User: What chemical problem does this site pose for a binder?

Advisor: The target, a serine hydrolase domain-containing protein from Mesangiospermae, presents oily side chains alongside exposed backbone and charged groups. A binder has to cover the oily surface while replacing the hydrogen bonds that polar groups would otherwise make with water. All structures and binding effects here are computed predictions, not experimental measurements.

User: Here are the target and the minibinder.

Target: MVRRGPFDGLFGFSQGALLSAALVGLQQQGLALNMVPRVKFVMTISGAKIQSPALAAKAYANKINCTSLHFIGDGDFVKAHGEELADSFVDPLVIRHPAGHTVPRLDEKGLQAMLSFLDKIESGLARD

Starting design: MEEEPIRSFVFIIRREPTTPEEQRELIKELADLFGNPSLYAVIDVKNYEELAEFFQIALEFMLERKGGLTEEDVKEIEERAKKRQ

The two are predicted to dock like this:
Amino acid sequence: MVRRGPFDGLFGFSQGALLSAALVGLQQQGLALNMVPRVKFVMTISGAKIQSPALAAKAYANKINCTSLHFIGDGDFVKAHGEELADSFVDPLVIRHPAGHTVPRLDEKGLQAMLSFLDKIESGLARD
Amino acid sequence: MEEEPIRSFVFIIRREPTTPEEQRELIKELADLFGNPSLYAVIDVKNYEELAEFFQIALEFMLERKGGLTEEDVKEIEERAKKRQ
């Protein structure tokens, strides 16, 4: 018997963000991670929807009801991919920053968004 | 100017301790679905204070490493997050 315990969240960066979001979407559809409790949060940095049409159709069949925080660089030439990803989640939190396809330095607005994200995660766990 | 490697990570964050066997099994499930088992790391945190520290420290390391992290970097991030609780 494999002990899975509560599965708290995923934190993905670039291609990892793409996979993290797709994984949560697939779990919501009953197509992956079926032996693991519902993932309670996801954080993406410079993310995008998975490119496989078959997986994307399944992962993003419905808006993903998972607490999410998305970092999107205003200087990133493919920032629209991150915006499309965030729009696939219910009530996403978005941190925009002036840099490109990279990890941002948190300013005061970014820190406040992170604190709101942590508060949402804690509230969600109280309901579970 | 040197070419910057593009590196990707998925941190699987757990509030319960996991054994190495449990971690391997979880990573195998993800790799069977998406490939590339080296993308995944399981991070055990005890509470939301450790989680907040982990996020902050991880973002700082990723900024210094320009997004790329080694397994040693991940161990260091996790260790620092636990020491600050």

What happens if the binder changes from E to Q at position 25?

Advisor: E25, in the first helix, rests against target V2. Predicted affinity is essentially unchanged. Glutamine lies against target M35 instead, and the charge appears dispensable. The starting sequence remains the working design, the baseline that only an improvement replaces.

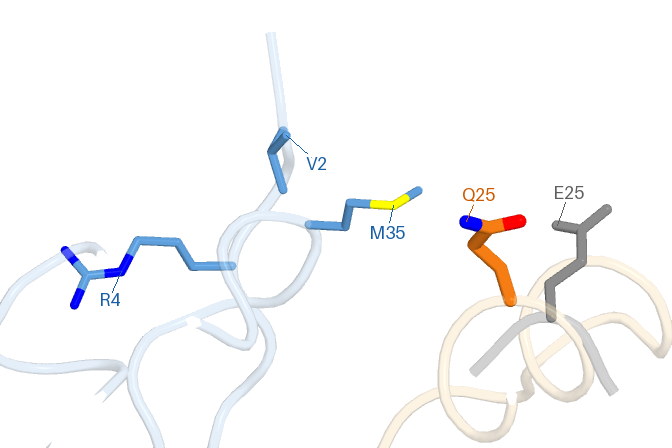
E to Q at position 25 near target V2, R4 and M35, with the old side chain gray, the new one orange and target residues blue. These views use one predicted model apiece and draw its polar contacts as dashes; the text follows the consensus of the predictions, so the two can differ.

User: What about R to Q at position 14?

Advisor: R14, on the binder's first strand, hydrogen bonds to the backbone of target G5 and P6. The variant is predicted to bind about as tightly. Glutamine leans on target P6 and F7, perhaps making up for the lost bonds.

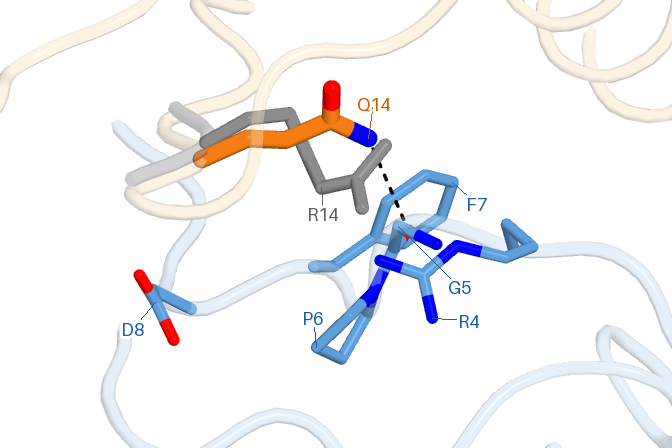
R to Q at position 14, beside target G5, P6 and F7.

User: And R to H at position 14?

Advisor: This replaces the same backbone-bonding arginine, and predicted affinity again holds level. Histidine only grazes target F7 and D8, suggesting that those bonds contribute little at this stage.

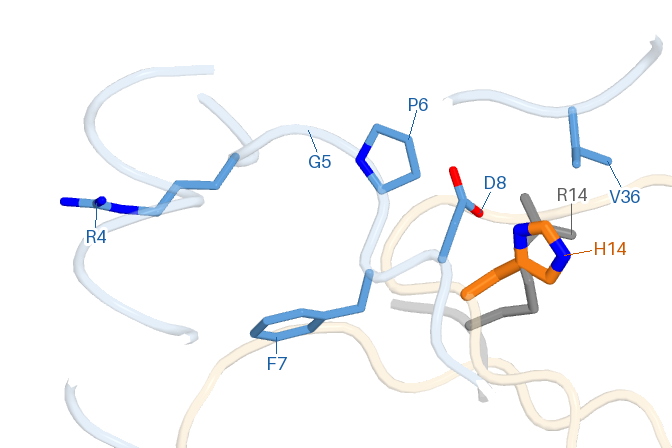
R to H at position 14, near target G5, P6, F7 and D8.

User: What does F to L at position 54 do?

Advisor: F54, in the second helix, sits against target F11. The variant is a comparable predicted binder. The smaller leucine makes no lasting target contact, so this aromatic pairing seems optional.

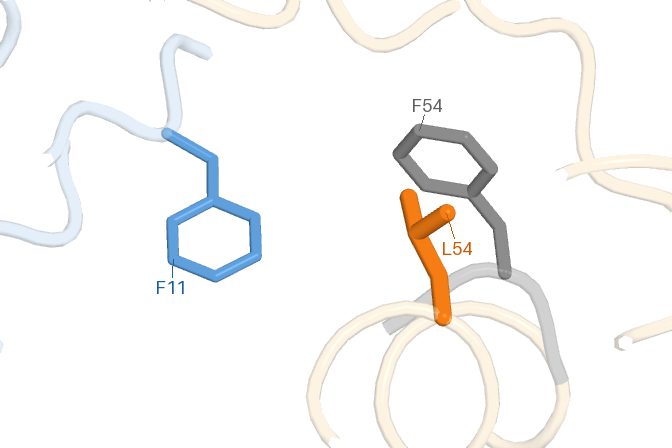
F to L at position 54, with target F11.

User: How does E to D at position 29 fare?

Advisor: E29, in the first helix, touches target L33 and hydrogen bonds to its backbone. Predicted affinity hardly moves. The shorter aspartate loses both interactions, which may be worth little when water can satisfy the same groups.

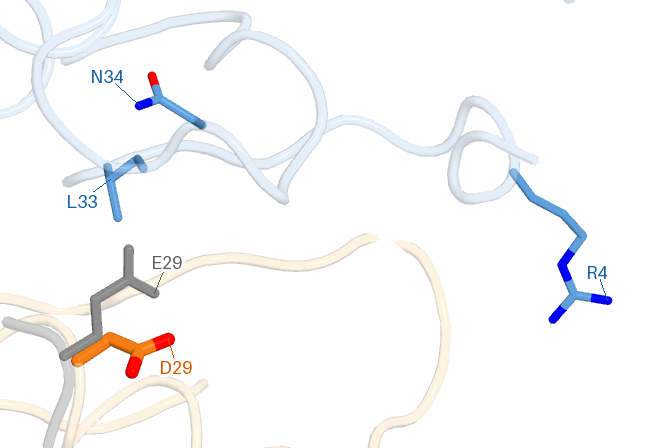
E to D at position 29, near target L33 and N34.

User: What about R to N at position 15?

Advisor: R15, in the loop after the first strand, touches target D8 and L125, forming a salt bridge and a backbone hydrogen bond with D8. The variant is a far better predicted binder and becomes the working design. Asparagine settles against target G5, P6 and F7. Elsewhere, binder V10, L26 and L59 gain contacts with target L19, V36 and F11 respectively, although some hydrogen bonds disappear. The compact side chain may let the whole binder seat more snugly.

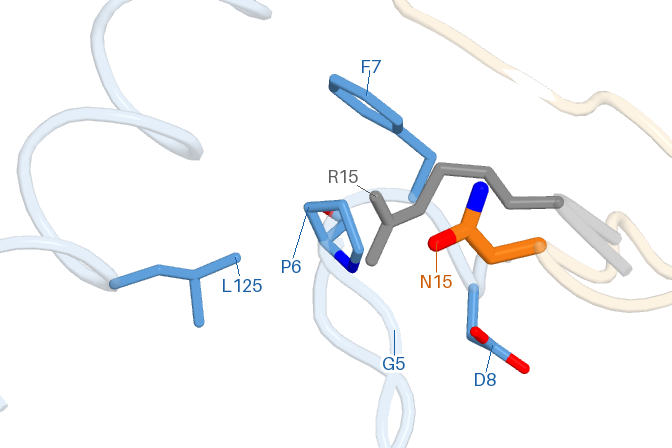
R to N at position 15, among target G5, P6, F7, D8 and L125.

User: And E to D at position 60?

Advisor: E60, in the second helix, has no persistent target partner. Predicted affinity stays about the same. Aspartate finds none either and keeps the charge, so the target probably sees little difference.

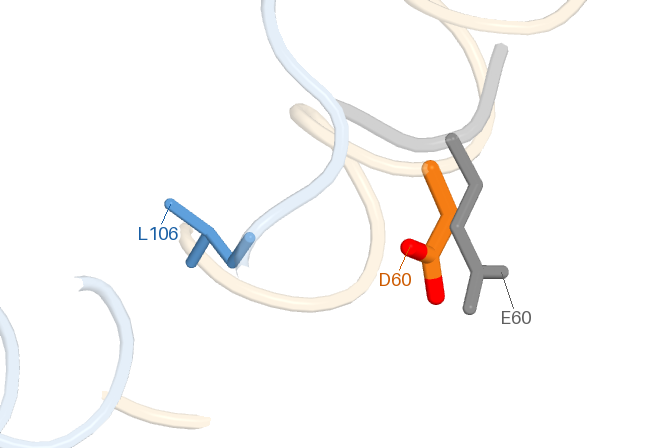
E to D at position 60, near target L106.

User: What comes of I to Y at position 13?

Advisor: I13, on the first strand, pairs its backbone with target G9 and lies against target G9 and F41. The variant is predicted to bind far more weakly. Tyrosine touches target D8 instead, the backbone pairing vanishes, and other contacts loosen. Its long, polar-tipped ring probably cannot fit where isoleucine does.

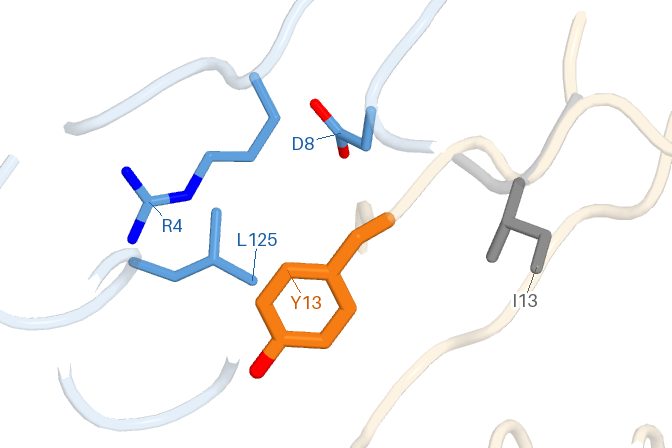
I to Y at position 13, with the old binder overlaid on the new pose near target R4, D8 and L125.

User: What if F to Q at position 34 comes with E to D at position 60?

Advisor: F34, in the first helix, nestles among target L19, L23, L26, I50 and L55, while E60 has no regular partner. Predicted affinity decreases. Glutamine keeps only target L19, and aspartate stays unengaged. Since the change at 60 is neutral alone, the likely cause is a polar amide replacing a ring that covers an oily patch.

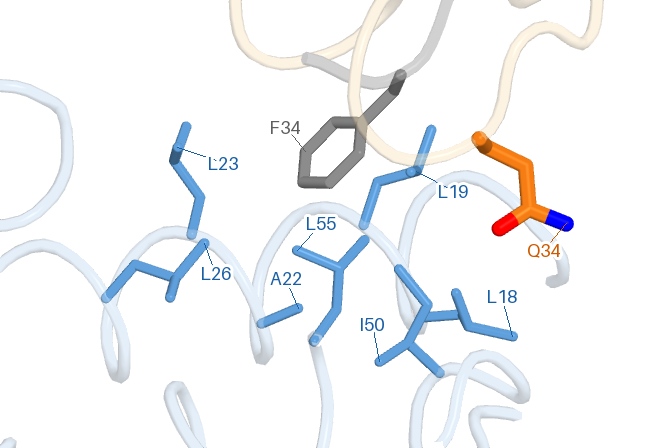
F to Q at position 34, facing target L19, L23, L26, I50 and L55.

User: How about K to R at position 66?

Advisor: K66, in a loop after the second helix, just brushes target F13. The variant is predicted to bind similarly. Arginine keeps the positive charge and the same faint contact, which probably explains the indifference.

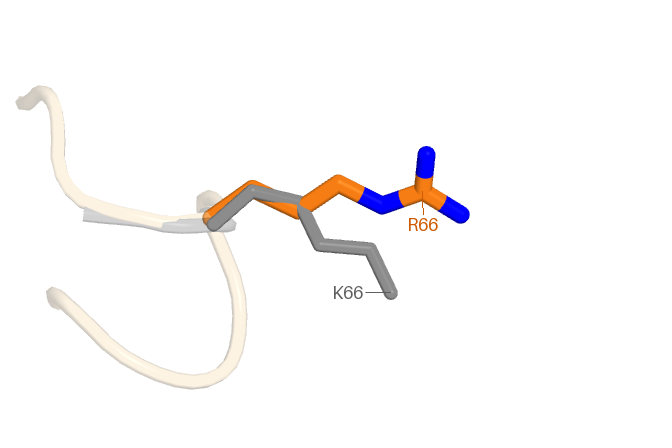
K to R at position 66, with no target residue close enough to draw.

User: What does L to N at position 51 do?

Advisor: L51, in the second helix, fits against target F7, F41 and L118. It gives a much poorer predicted binder once changed. Asparagine holds no stable target contact, and the binder shifts position. Burying an amide among these hydrocarbon side chains probably costs hydration without offering hydrogen bonds in return.

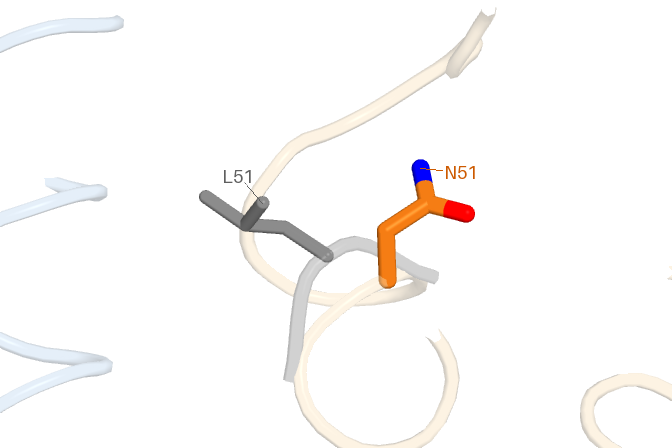
L to N at position 51, with the old binder overlaid on the new pose and no target residue close enough to draw.

User: And A to K at position 58?

Advisor: A58, further along that helix, lightly touches target F11. Predicted affinity decreases sharply. Lysine finds no steady partner, and binder M62 loses its hold on target F11 and F13. A long, charged side chain probably disrupts close packing here.

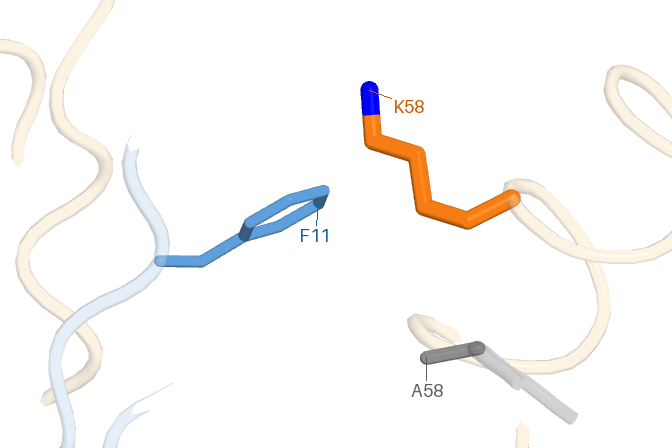
A to K at position 58, beside target F11.

User: What about F to H at position 11?

Advisor: Binder F11, on the first strand, meets target F11 through both packing and backbone hydrogen bonding. Predicted affinity is about level. Histidine keeps the backbone bond but loses the packing, and the pose shifts, bringing binder I6 against target F13, T102 and V103. These new contacts may compensate, so the ring is not necessarily unimportant.

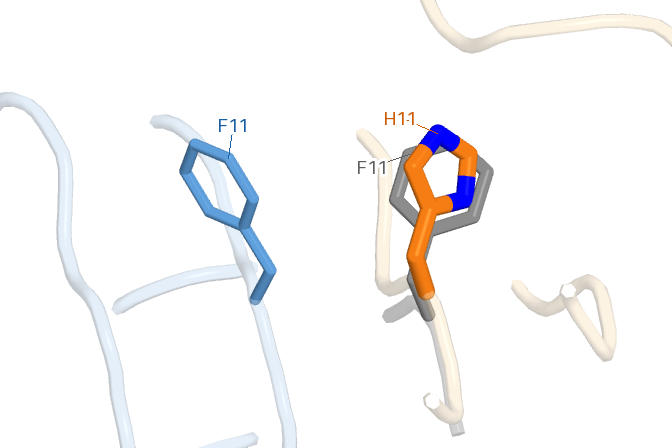
F to H at binder position 11, opposite target F11.

User: What happens with N to K at position 47?

Advisor: N47, in the loop just before the second helix, only skims target F7. The variant is predicted to bind much more weakly. Lysine makes no consistent target contact, and so small a loss does not explain the result. Asparagine often caps the start of a helix, so an effect on the binder's fold is possible.

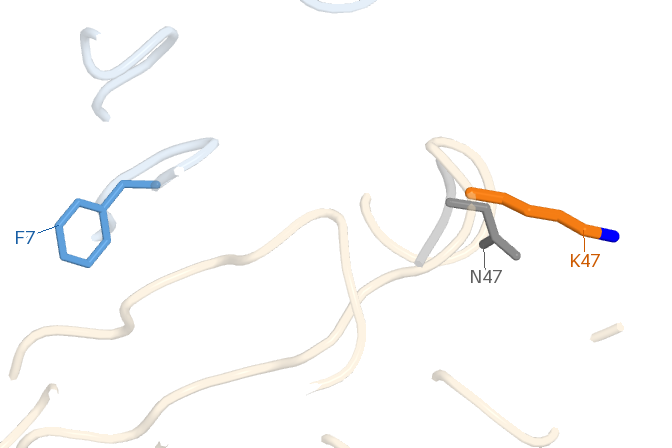
N to K at position 47, near target F7.

User: And G to I at position 67?

Advisor: G67, in the loop after the second helix, has glancing contact with target F13 and V103. Predicted affinity decreases steeply. Isoleucine only brushes target F13, and binder M62 loses contact with that ring. Branching close to the backbone may strain a loop shape that glycine adopts easily.

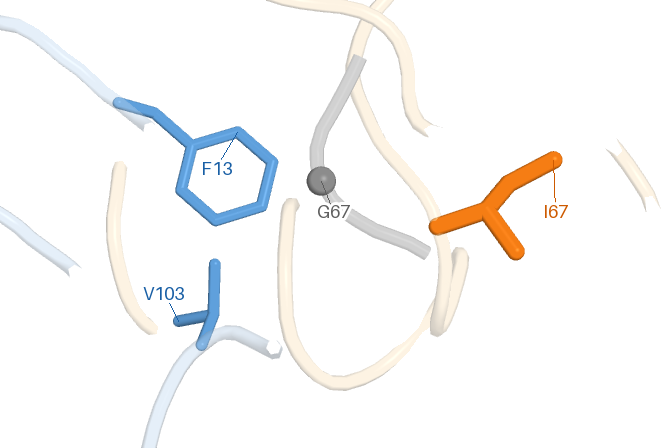
G to I at position 67, near target F13 and V103.

User: How does F to G at position 9 turn out?

Advisor: F9, in the loop before the first strand, only grazes target F11, G12, F13 and G16. The variant is a similar predicted binder. Glycine retains those faint contacts, suggesting that the ring adds little.

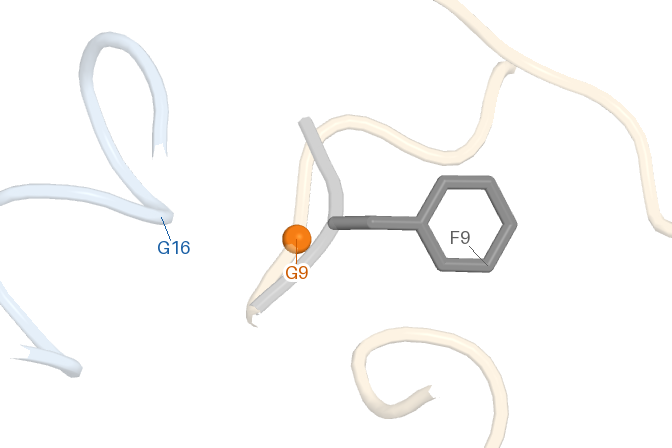
F to G at position 9, near target G16.

User: What about F to W at position 9 together with L to M at position 59?

Advisor: F9 makes those same light contacts, while L59, in the second helix, rests on target F11 and L106. The variant is predicted to bind more tightly, and both changes enter the working design. Tryptophan remains marginal, whereas methionine reaches target I45, F71, V103, P104 and L106. Its flexible, unbranched chain plausibly fills this hydrophobic recess better, but neither change is tested alone, so the credit stays with the pair.

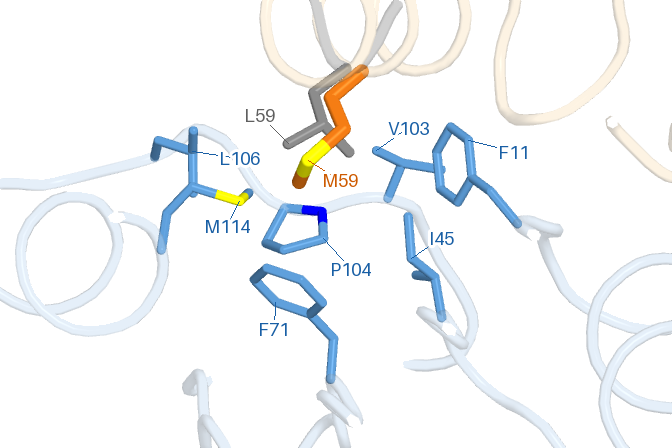
L to M at position 59, among target I45, F71, V103, P104 and L106.

User: And F to M at position 34 with L to F at position 51?

Advisor: F34 now covers target L19, L23, I50 and L55, and L51 meets target F7, F41 and L118. This is a far poorer predicted binder. Methionine gains target A22 but loses target L55, and phenylalanine trades target F7 for M43. Binder F55 also loses target F41 and F117. Both replacements are hydrophobic, so shape is the likely problem, though either or both could be responsible.

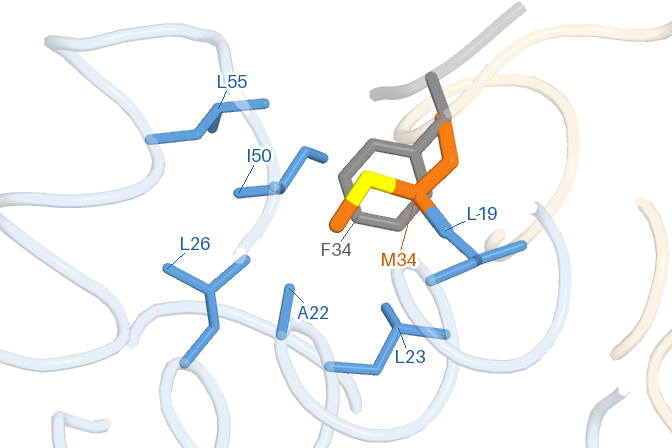
F to M at position 34, facing target L19, A22, L23, I50 and L55.

User: What does G to N at position 67 do?

Advisor: G67 still only brushes target F13 and V103. Predicted affinity increases, and the change is kept. Asparagine lies against target F13 and T102, hydrogen bonding to T102 and to the backbone of target V103. Unlike isoleucine, it offers polar partners and tolerates many glycine-like backbone shapes, which probably suits this loop.

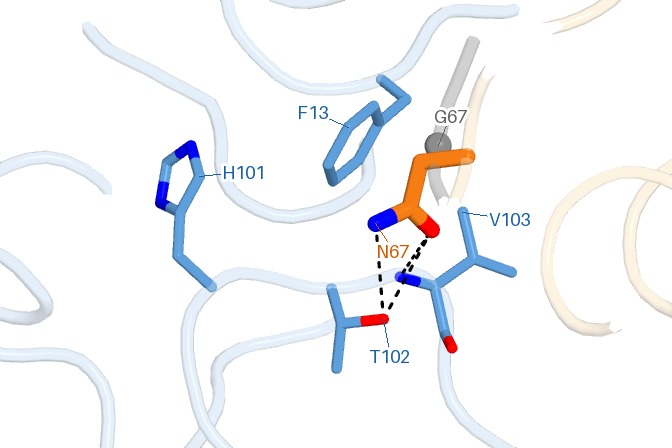
G to N at position 67, beside target F13, T102 and V103.

User: Which design is best overall?

Advisor: That last variant, which is predicted to bind far more tightly than the start, with a confidently modelled interface. It carries R to N at position 15, F to W at position 9, L to M at position 59 and G to N at position 67.

Final design: MEEEPIRSWVFIIRNEPTTPEEQRELIKELADLFGNPSLYAVIDVKNYEELAEFFQIAMEFMLERKNGLTEEDVKEIEERAKKRQ

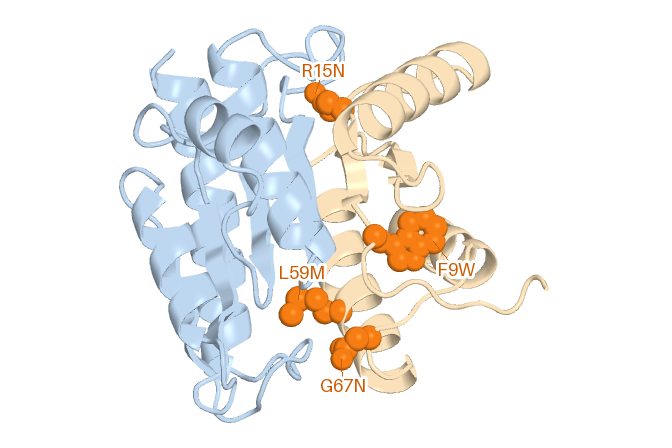
The final complex, with the target pale blue, the binder pale orange and side chains that differ from the start as orange spheres.

User: So what does this target want from a binder?

Advisor: The predictions favor a paired strand flanked by well-fitted hydrophobic side chains. Binder F11 and I13 bond to the backbone of target F11 and G9, with compact isoleucine preferred over tyrosine at 13. Binder F34 covers the patch around target L19, L23 and I50, and L51 fits against target F7, F41 and L118. Binder F55 and M62, never varied, extend this packing, while M59, favored together with W9, reaches toward target I45 and F71.

In the loops, the predictions favor asparagine at binder position 15 against target P6 and F7, at 67 for hydrogen bonds to target T102 and V103, and over lysine at 47. Binder positions 14, 25, 29, 54, 60 and 66 tolerate the changes tried. The predictions argue against polar amides at 34 or 51, lysine in place of the small A58, isoleucine at 67, and methionine at 34 combined with phenylalanine at 51.